The starting design is a 70-residue minibinder that lays three strands and a helix against its target, an LLM class flavin-dependent oxidoreductase from Actinomycetes.

Target sequence: MGPVAGRRRRQARRGPAPLQIEAQAVFRITDDPQPVLDAMRPTLALYIGGMGAKGRNFYNDLVRRYGFEAEAEKIQDLYLAGKKQEAEAAVPDELLRSISLIGPESHVRERIAAYREAGVTTLTITPAGATRDERAGVVEQFRAVVDRS

Starting binder sequence: EVDFSDFELIALNPIIIRSRRGPRRYMVRIVRDPDGRLWFTIDDMERPEEPPEGPFDAAEFQRVLAELAR

Predicted structure:
Amino acid sequence: MGPVAGRRRRQARRGPAPLQIEAQAVFRITDDPQPVLDAMRPTLALYIGGMGAKGRNFYNDLVRRYGFEAEAEKIQDLYLAGKKQEAEAAVPDELLRSISLIGPESHVRERIAAYREAGVTTLTITPAGATRDERAGVVEQFRAVVDRS
Amino acid sequence: EVDFSDFELIALNPIIIRSRRGPRRYMVRIVRDPDGRLWFTIDDMERPEEPPEGPFDAAEFQRVLAELAR
Repeated sequence: MGPVAGRRRRQARRGPAPLQIEAQAVFRITDDPQPVLDAMRPTLALYIGGMGAKGRNFYNDLVRRYGFEAEAEKIQDLYLAGKKQEAEAAVPDELLRSISLIGPESHVRERIAAYREAGVTTLTITPAGATRDERAGVVEQFRAVVDRS
Repeated sequence: EVDFSDFELIALNPIIIRSRRGPRRYMVRIVRDPDGRLWFTIDDMERPEEPPEGPFDAAEFQRVLAELAR
């Protein structure tokens, strides 16, 4: 339902909108992205290898469709055999970079601008950090990038 | 059919488009040509046997997304 009396701001939250296009990404601005990308490996191995039946695993489908079919199969076989560290090592670096917003500020800004130009209406980020304080700092990085764009 | 070898890869991300039929996953590739223009391809991750659609310019792509979101 549309906004009730009071605030016009809530019009955007009334009833079903005709267009909701959401991009989701792990986010962090850094000049040294590799350690942050590597921290994603346990999650990617779980998703590619351990989540969902064959043919219904979103991340396995992703890796296969972009030419990493052998890697997707290997990750799944290793993960299901309990060899989680080996599955993590098998995640391609190119995949980690491609599905995340991790890197120098100019790189991140360029990717956000491309999403906006494409018509993405919502960008939902997961802040990359080992502690709550780090992740809070990353959220402020995101806020600053969005505010200055 | 389009050769993207001279294009810069800007993003390769799944997106979720929510419509009356619920959320649906697509893979989007965004590339920049030498003139700085962005081009987009999209495929339906729920129909992996179908080829990606595109390339689209930004205006064409926005219309494609609007149709998918109906």

The binder's first strand pairs with a target strand, its I16 and R18 forming backbone hydrogen bonds with target E22 and Q20. Nearby, binder N13 hydrogen-bonds to target Y115 and the backbone of target I99. Binder I30, L38, F40 and F61 cover the target helix bearing A114, Y115 and A118, while binder L12, M27, D43 and M45 meet a second helical patch at target F58, R65 and Y66. All structures and binding outcomes here are predicted in silico, not measured. Each step mutates the baseline, meaning the best design so far.

Step 1 introduces I16H+I17H+F61V, and the modelled interaction gets weaker. In the baseline, binder I16 pairs with target E22, while binder I17 and F61 rest on target I21 and A118. The variant cannot be placed reliably on the target. Loss of hydrophobic surface is a plausible cause, but no single mutation can be blamed.

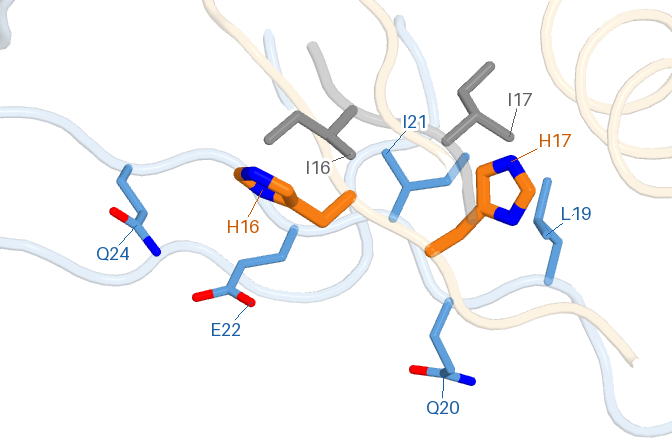
I16H+I17H beside target Q20, I21 and E22, with old side chains in gray, new ones in orange and target residues in blue. The close-ups each come from a single predicted structure, whose polar contacts are dashed; the text goes by what most predictions agree on, which may be fewer bonds.

Step 2, R25Q, is disfavored by the calculation. Binder R25, on the second strand, has no persistent contact with the target, yet the glutamine variant has no dependable binding geometry. A positive charge is removed, but the contacts do not explain the result.

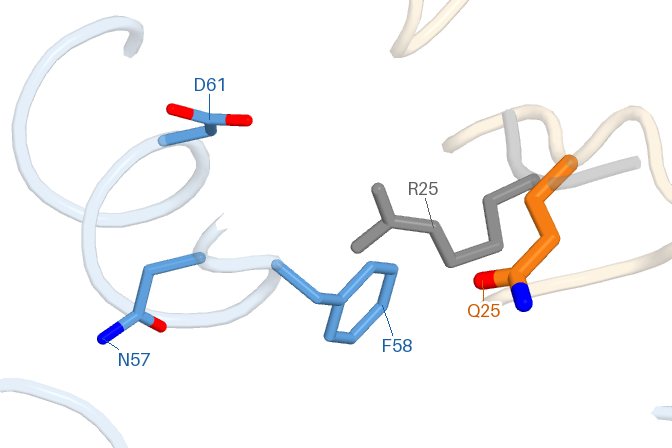
R25Q overlaid on the earlier design's pose, near target N57, F58 and D61.

In step 3, F40Y is predicted to be harmless, with no clear gain. On the binder's third strand, tyrosine keeps the phenylalanine's packing against target A118 and adds a hydrogen bond to the backbone of target A114. That bond may only repay the cost of taking the hydroxyl out of water. The baseline keeps F40.

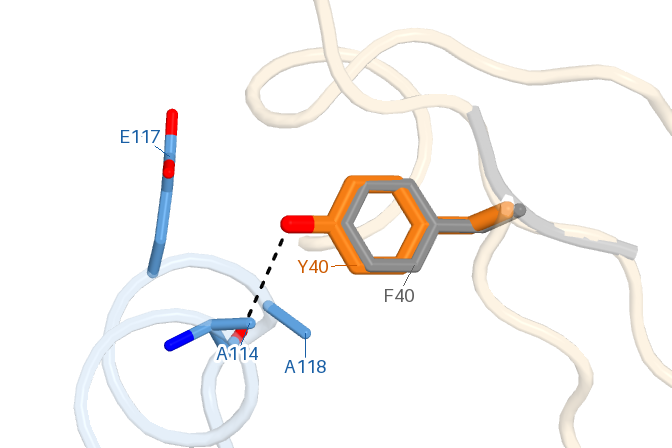
F40Y with target A114, E117 and A118, the old binder superposed on the new pose.

R32E, in step 4, makes the design less likely to bind, by the model. Binder R32 on the second strand forms a salt bridge with target E110, and the variant's placement is uncertain. Reversing the charge probably turns an attraction into a repulsion between carboxylates.

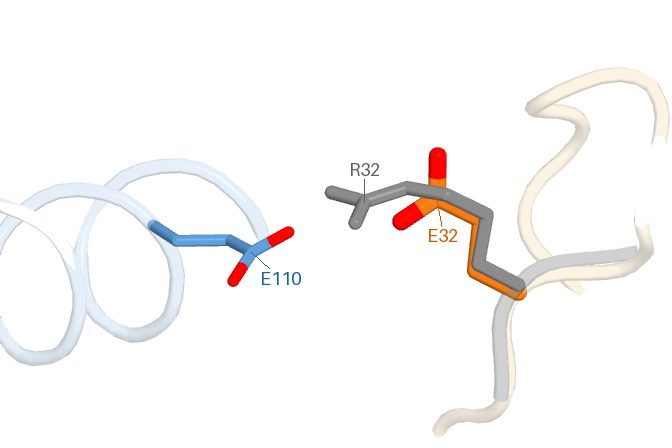
R32E next to target E110, with the variant laid onto the earlier pose.

With R29T in step 5, the modelled interaction gets much stronger. The arginine on the binder's second strand only grazes target Y66, whereas threonine packs against it. Neighboring contacts rearrange: binder F4 reaches target Y66, and binder L12 and M27 leave that ring for target L62 and F58, respectively. Binder D43 stops packing against target R65. A compact, uncharged side chain seems to let the sheet settle better onto this largely hydrophobic patch. R29T enters the baseline.

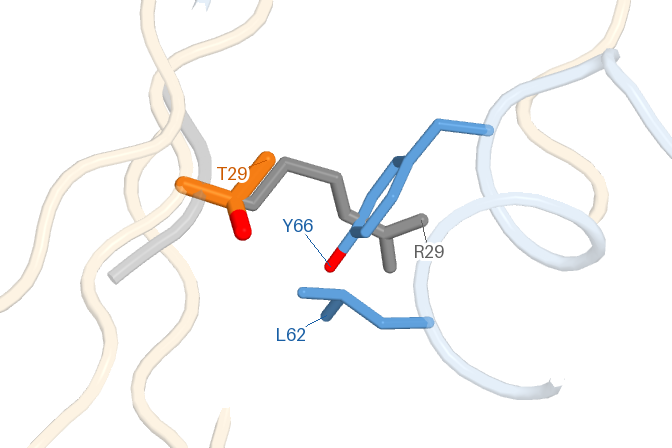
R29T with target L62 and Y66, the old binder superposed on the new pose.

Step 6 combines V31F+P48I+A58R and is strongly disfavored. The baseline sets its strand residue V31 against target Y66, its loop residue P48 against target F58 and its helix residue A58 against target E117. No trustworthy complex emerges for the variant. Every replacement is larger, so crowding is possible, though the effects cannot be separated.

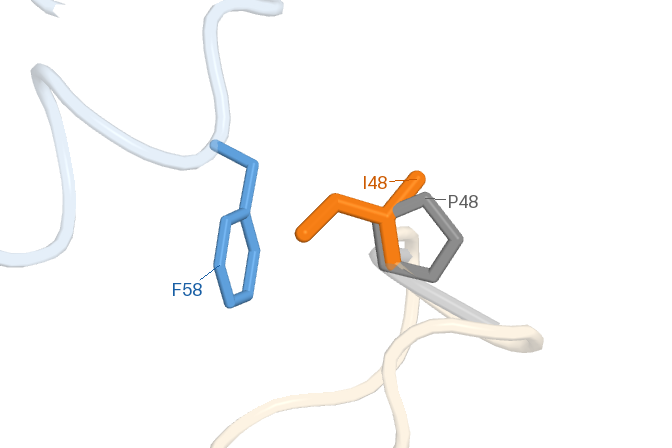
P48I near target F58, shown on the earlier design's pose.

In step 7, the calculation strongly favors N13Q. Both amides on the binder's first strand pack against target Y115 and hydrogen-bond to it and to the backbone of target Q24. Glutamine gives up the bonds to target R111 and the I99 backbone but gains packing against target A23, while binder I30 loses touch with target A114. The extra methylene may give a better fit that outweighs the lost bonds. N13Q is carried forward with R29T.

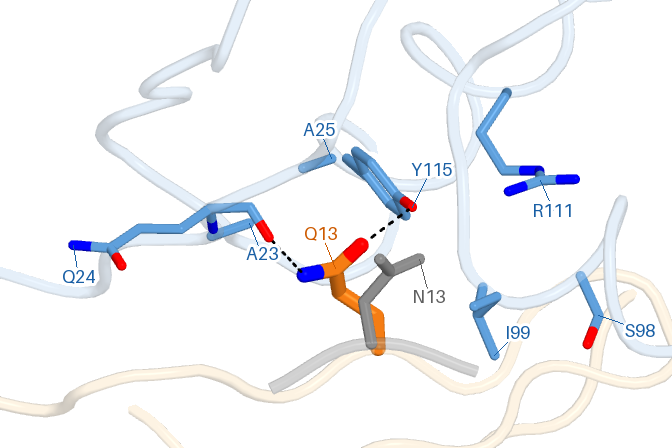
N13Q among target A23, Q24, I99, R111 and Y115.

Step 8, I10W, is predicted to be very harmful. This first-strand position keeps its backbone hydrogen bond to target R111, and the indole adds packing against target E110, R111 and A114. Binder L38, however, loses its contact with target A114. The bulky ring may displace better packing, a reminder that added contact need not improve an interface.

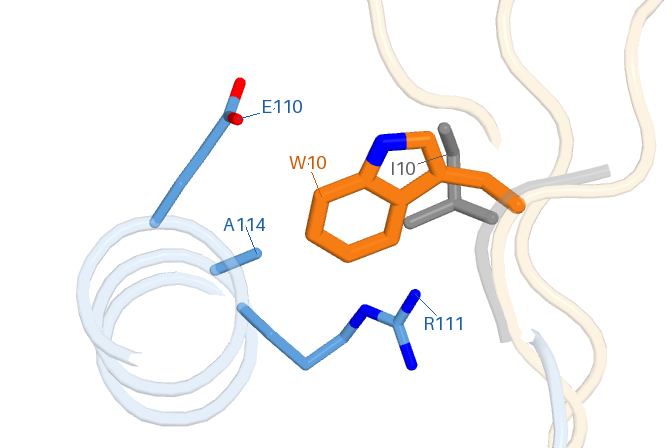
I10W alongside target E110, R111 and A114.

L9A+R32Q+P48F, in step 9, leaves the design far less likely to bind, by the model. Beforehand, binder L9 lies against target S98, binder P48 meets target F58, and binder R32 only brushes target E110. The variant has no well-defined placement. Trimming the leucine or replacing the rigid loop proline could each contribute, but neither is tested alone here.

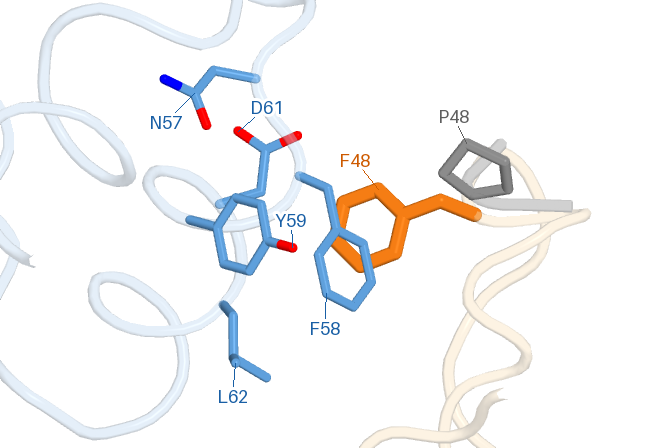
P48F on the earlier pose, near target F58, Y59 and L62.

In step 10, M45L makes the modelled interaction much weaker. Methionine in the binder loop touches target F58 and Y59, whereas leucine reaches only F58. The contacts that binder F4, L12 and M27 gained with R29T disappear. Instead, binder L12 returns to target Y66, binder D43 hydrogen-bonds to that tyrosine, and binder L9 meets target F68. The longer, flexible methionine appears to help seat this whole side of the interface.

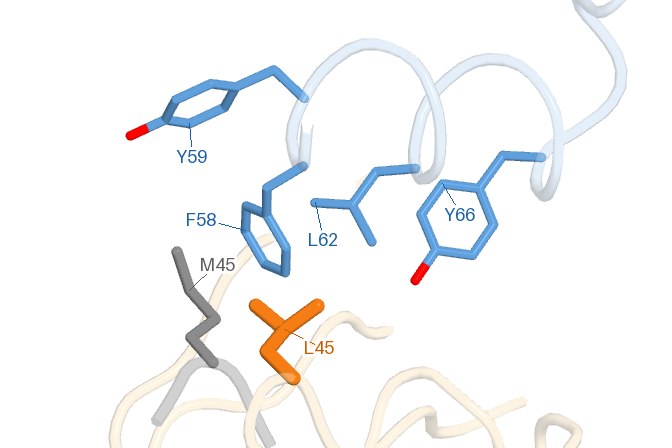
M45L with target F58, Y59, L62 and Y66.

Step 11 makes I30V, which the calculation heavily disfavors. Isoleucine on the binder's second strand packs against target Y115, but valine, one carbon smaller, holds no lasting contact. Also lost are the backbone bond from binder I10 to target R111 and the packing of binder L38 on target A114. The reach of isoleucine probably anchors the sheet to this helix.

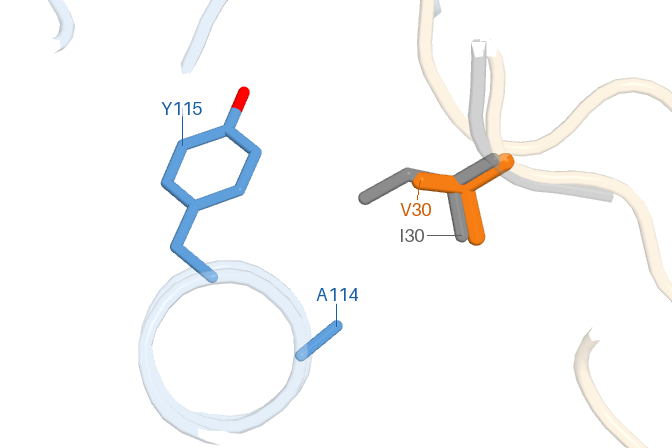
I30V facing target A114 and Y115.

For I17L+R18K+L38Y, step 12, predicted binding is much weaker. Binder L17 retains target I21 and adds target L19, and binder Y38 retains target A114 and adds target E117. Binder K18 preserves the backbone pairing and the salt bridge to target E22, although its packing shifts from target Q20 to E22. Elsewhere, binder A11 loses target R111, and binder I15 slips from target E22 and A23 to I21. The first strand may sit less well, though the mutation responsible is unknown.

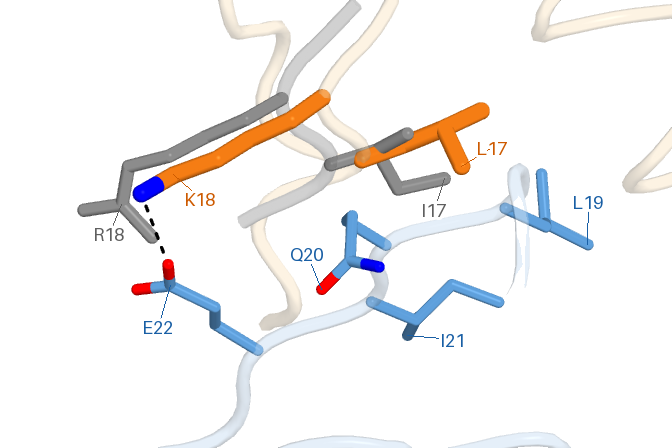
I17L+R18K along target L19, Q20, I21 and E22.

L65Q, in step 13, leaves the modelled interaction about as strong as before. On the binder helix, glutamine still touches target I21 and trades packing on target G119 for a hydrogen bond to the backbone of target A118. Contacts also shift at binder L9, I15 and I30. The site seems to tolerate a polar group that finds a partner, but the baseline retains L65.

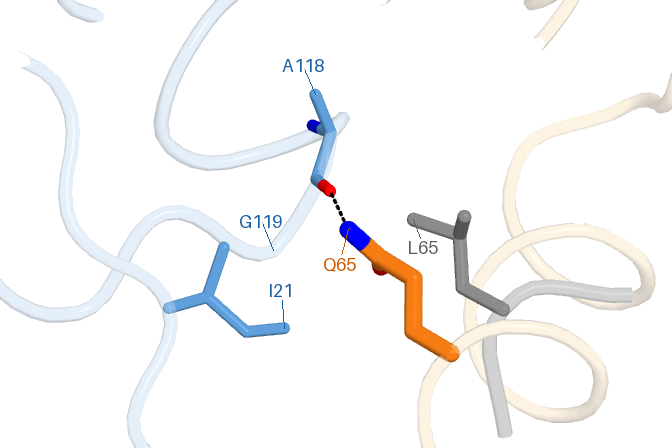
L65Q near target I21, A118 and G119.

Step 14, P14I, is predicted to be harmful. Either residue on the binder's first strand only skims target E22, A23 and Q24. Binder I15 loses contact with target E22, while binder L9 gains target F68. Direct contacts explain little here, and proline may matter through the backbone shape it imposes.

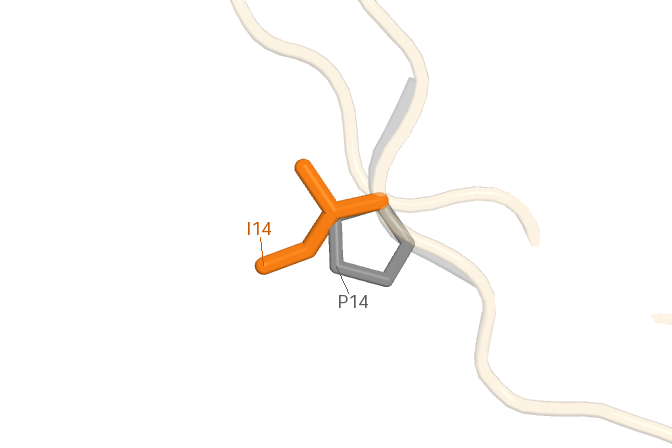
P14I in the binder, with no target residue close enough to be drawn.

In step 15, F4A+R25N+A58M is disfavored. Alanine loses the contact of binder F4 with target Y66, and binder position 25 stays out of steady contact. Binder M58 extends from target E117 to A114 and A118. Among other shifts, binder L12 moves from target L62 to Y66, and binder M27 and V31 lose target F58 and Y66. Losses on the aromatic patch may outweigh the new packing on the other helix.

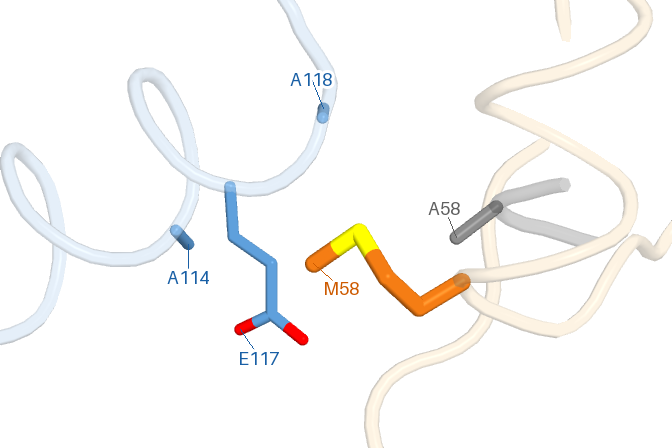
A58M beside target A114, E117 and A118.

Step 16 introduces Q62L, and the model finds binding less likely. Glutamine on the binder helix hydrogen-bonds to the backbone of target E117 and rests against target G119, while leucine keeps neither contact. Binder A11 also loses target R111, and packing changes at binder I15 and I30. The exposed backbone at the end of this target helix probably suits a polar partner.

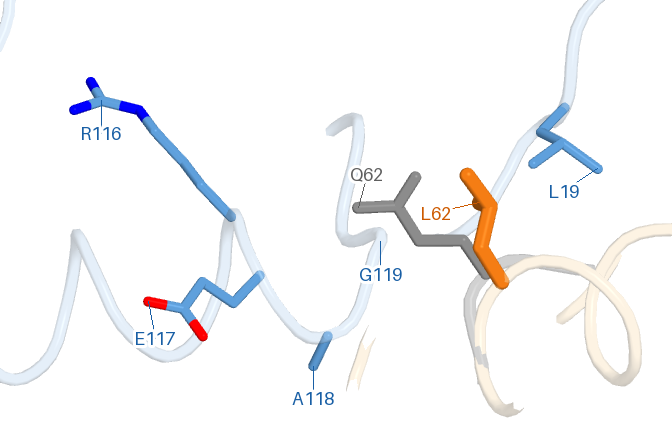
Q62L with target E117, A118 and G119.

With L9D in step 17, the modelled interaction weakens sharply. Leucine on the binder's first strand packs against target S98, and the aspartate variant cannot be positioned with confidence. A short, charged side chain probably sacrifices nonpolar packing and is costly to bury. A need for leucine's bulk would also fit the earlier combination containing L9A.

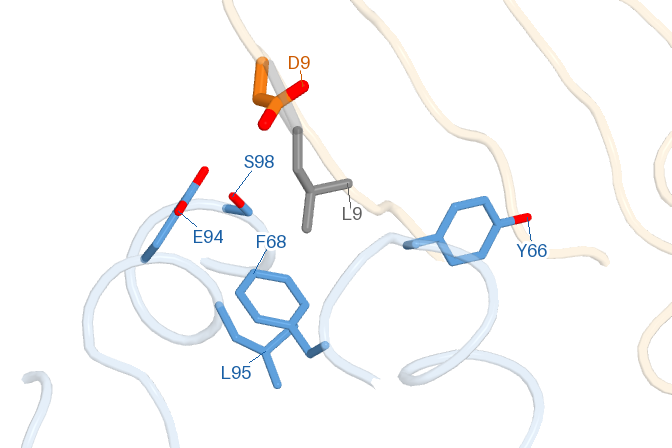
L9D among target Y66, F68, E94, L95 and S98.

Step 18, F4Y+V28L+A66R, is predicted to be helpful. Binder Y4, in a loop, keeps target Y66 and adds target R65. On the second strand, binder L28 just reaches target A118 and V120, where valine had no stable contact. On the helix, binder R66 packs against target L19, which alanine scarcely met. Binder I30 regains target A114, and binder L12 loses target I99. Longer side chains may extend the interface, but credit belongs to the set, which joins the baseline.

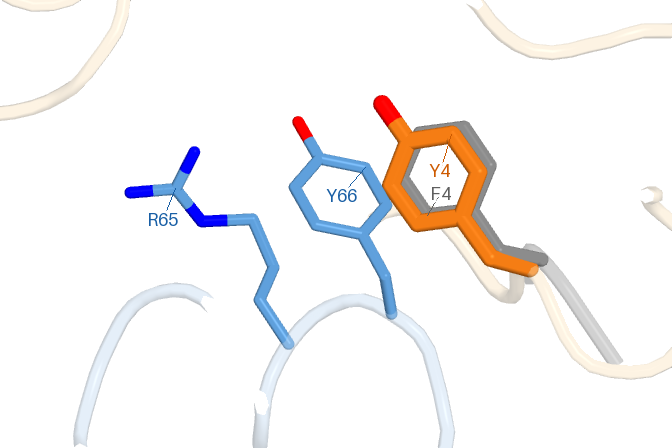
F4Y next to target R65 and Y66.

In step 19, Q13N+I17L+T29M is strongly disfavored by the calculation. Binder N13 recovers its bond to the backbone of target I99 but no longer packs on target A23 or Y115. Binder L17 and M29 keep their respective contacts with target I21 and Y66. A salt bridge appears between binder E8 and target R111, while binder A11, I15 and R18 each lose some packing. The result agrees with the earlier preference for Q13 and T29, without isolating either.

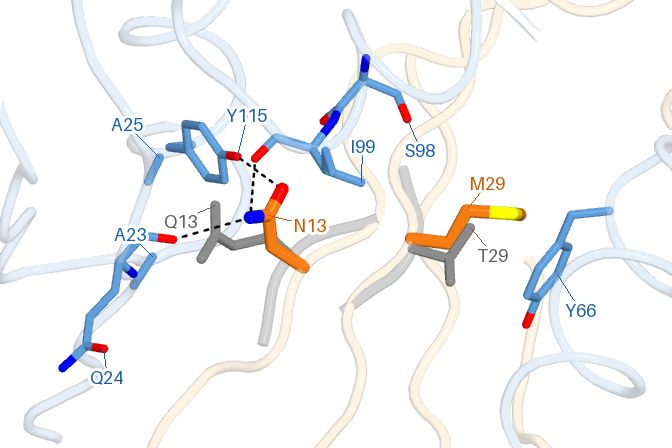
Q13N+T29M with target A23, Q24, Y66, I99 and Y115.

The best design is that of step 18, carrying F4Y+N13Q+V28L+R29T+A66R. Its interface is modelled with confidence, and its predicted binding is far stronger than that of the starting design.

Final binder sequence: EVDYSDFELIALQPIIIRSRRGPRRYMLTIVRDPDGRLWFTIDDMERPEEPPEGPFDAAEFQRVLRELAR

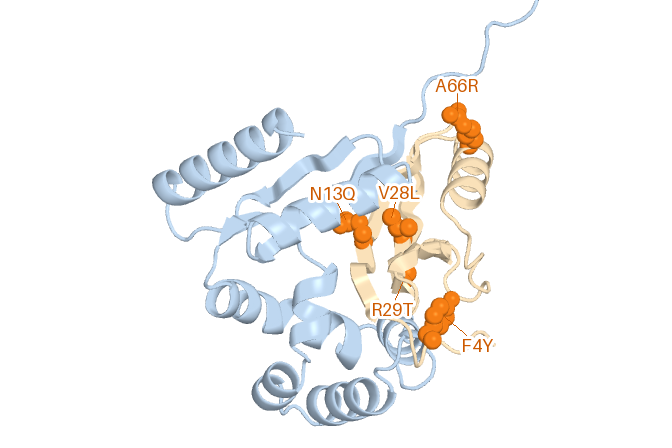
The whole final complex, with the target in pale blue, the binder in pale orange and side chains that differ from the start as orange spheres.

For this target, the predictions favor a binder that pairs a strand with target Q20 to E22 and covers both helical patches. Around target A114, Y115 and A118, they favor glutamine at binder position 13, which combines hydrogen bonds with packing on target A23, and the full length of isoleucine at binder position 30. Binder position 40 accepts phenylalanine or tyrosine, position 65 accepts leucine or glutamine, and position 62 does better with an amide that can bond to the target backbone. Around target F58, L62 and Y66, the preference is for compact threonine at binder position 29 and flexible methionine at 45, with leucine at 9 reaching toward target S98. Binder Y4, L28 and R66 are favored as a group.

The predictions argue against acidic residues at binder positions 9 and 32, tryptophan at 10, isoleucine in place of P14 and, for unclear reasons, glutamine at 25. They also discourage seemingly conservative swaps at binder I30 and M45, where a little less reach comes with the loss of contacts well beyond the mutated residue.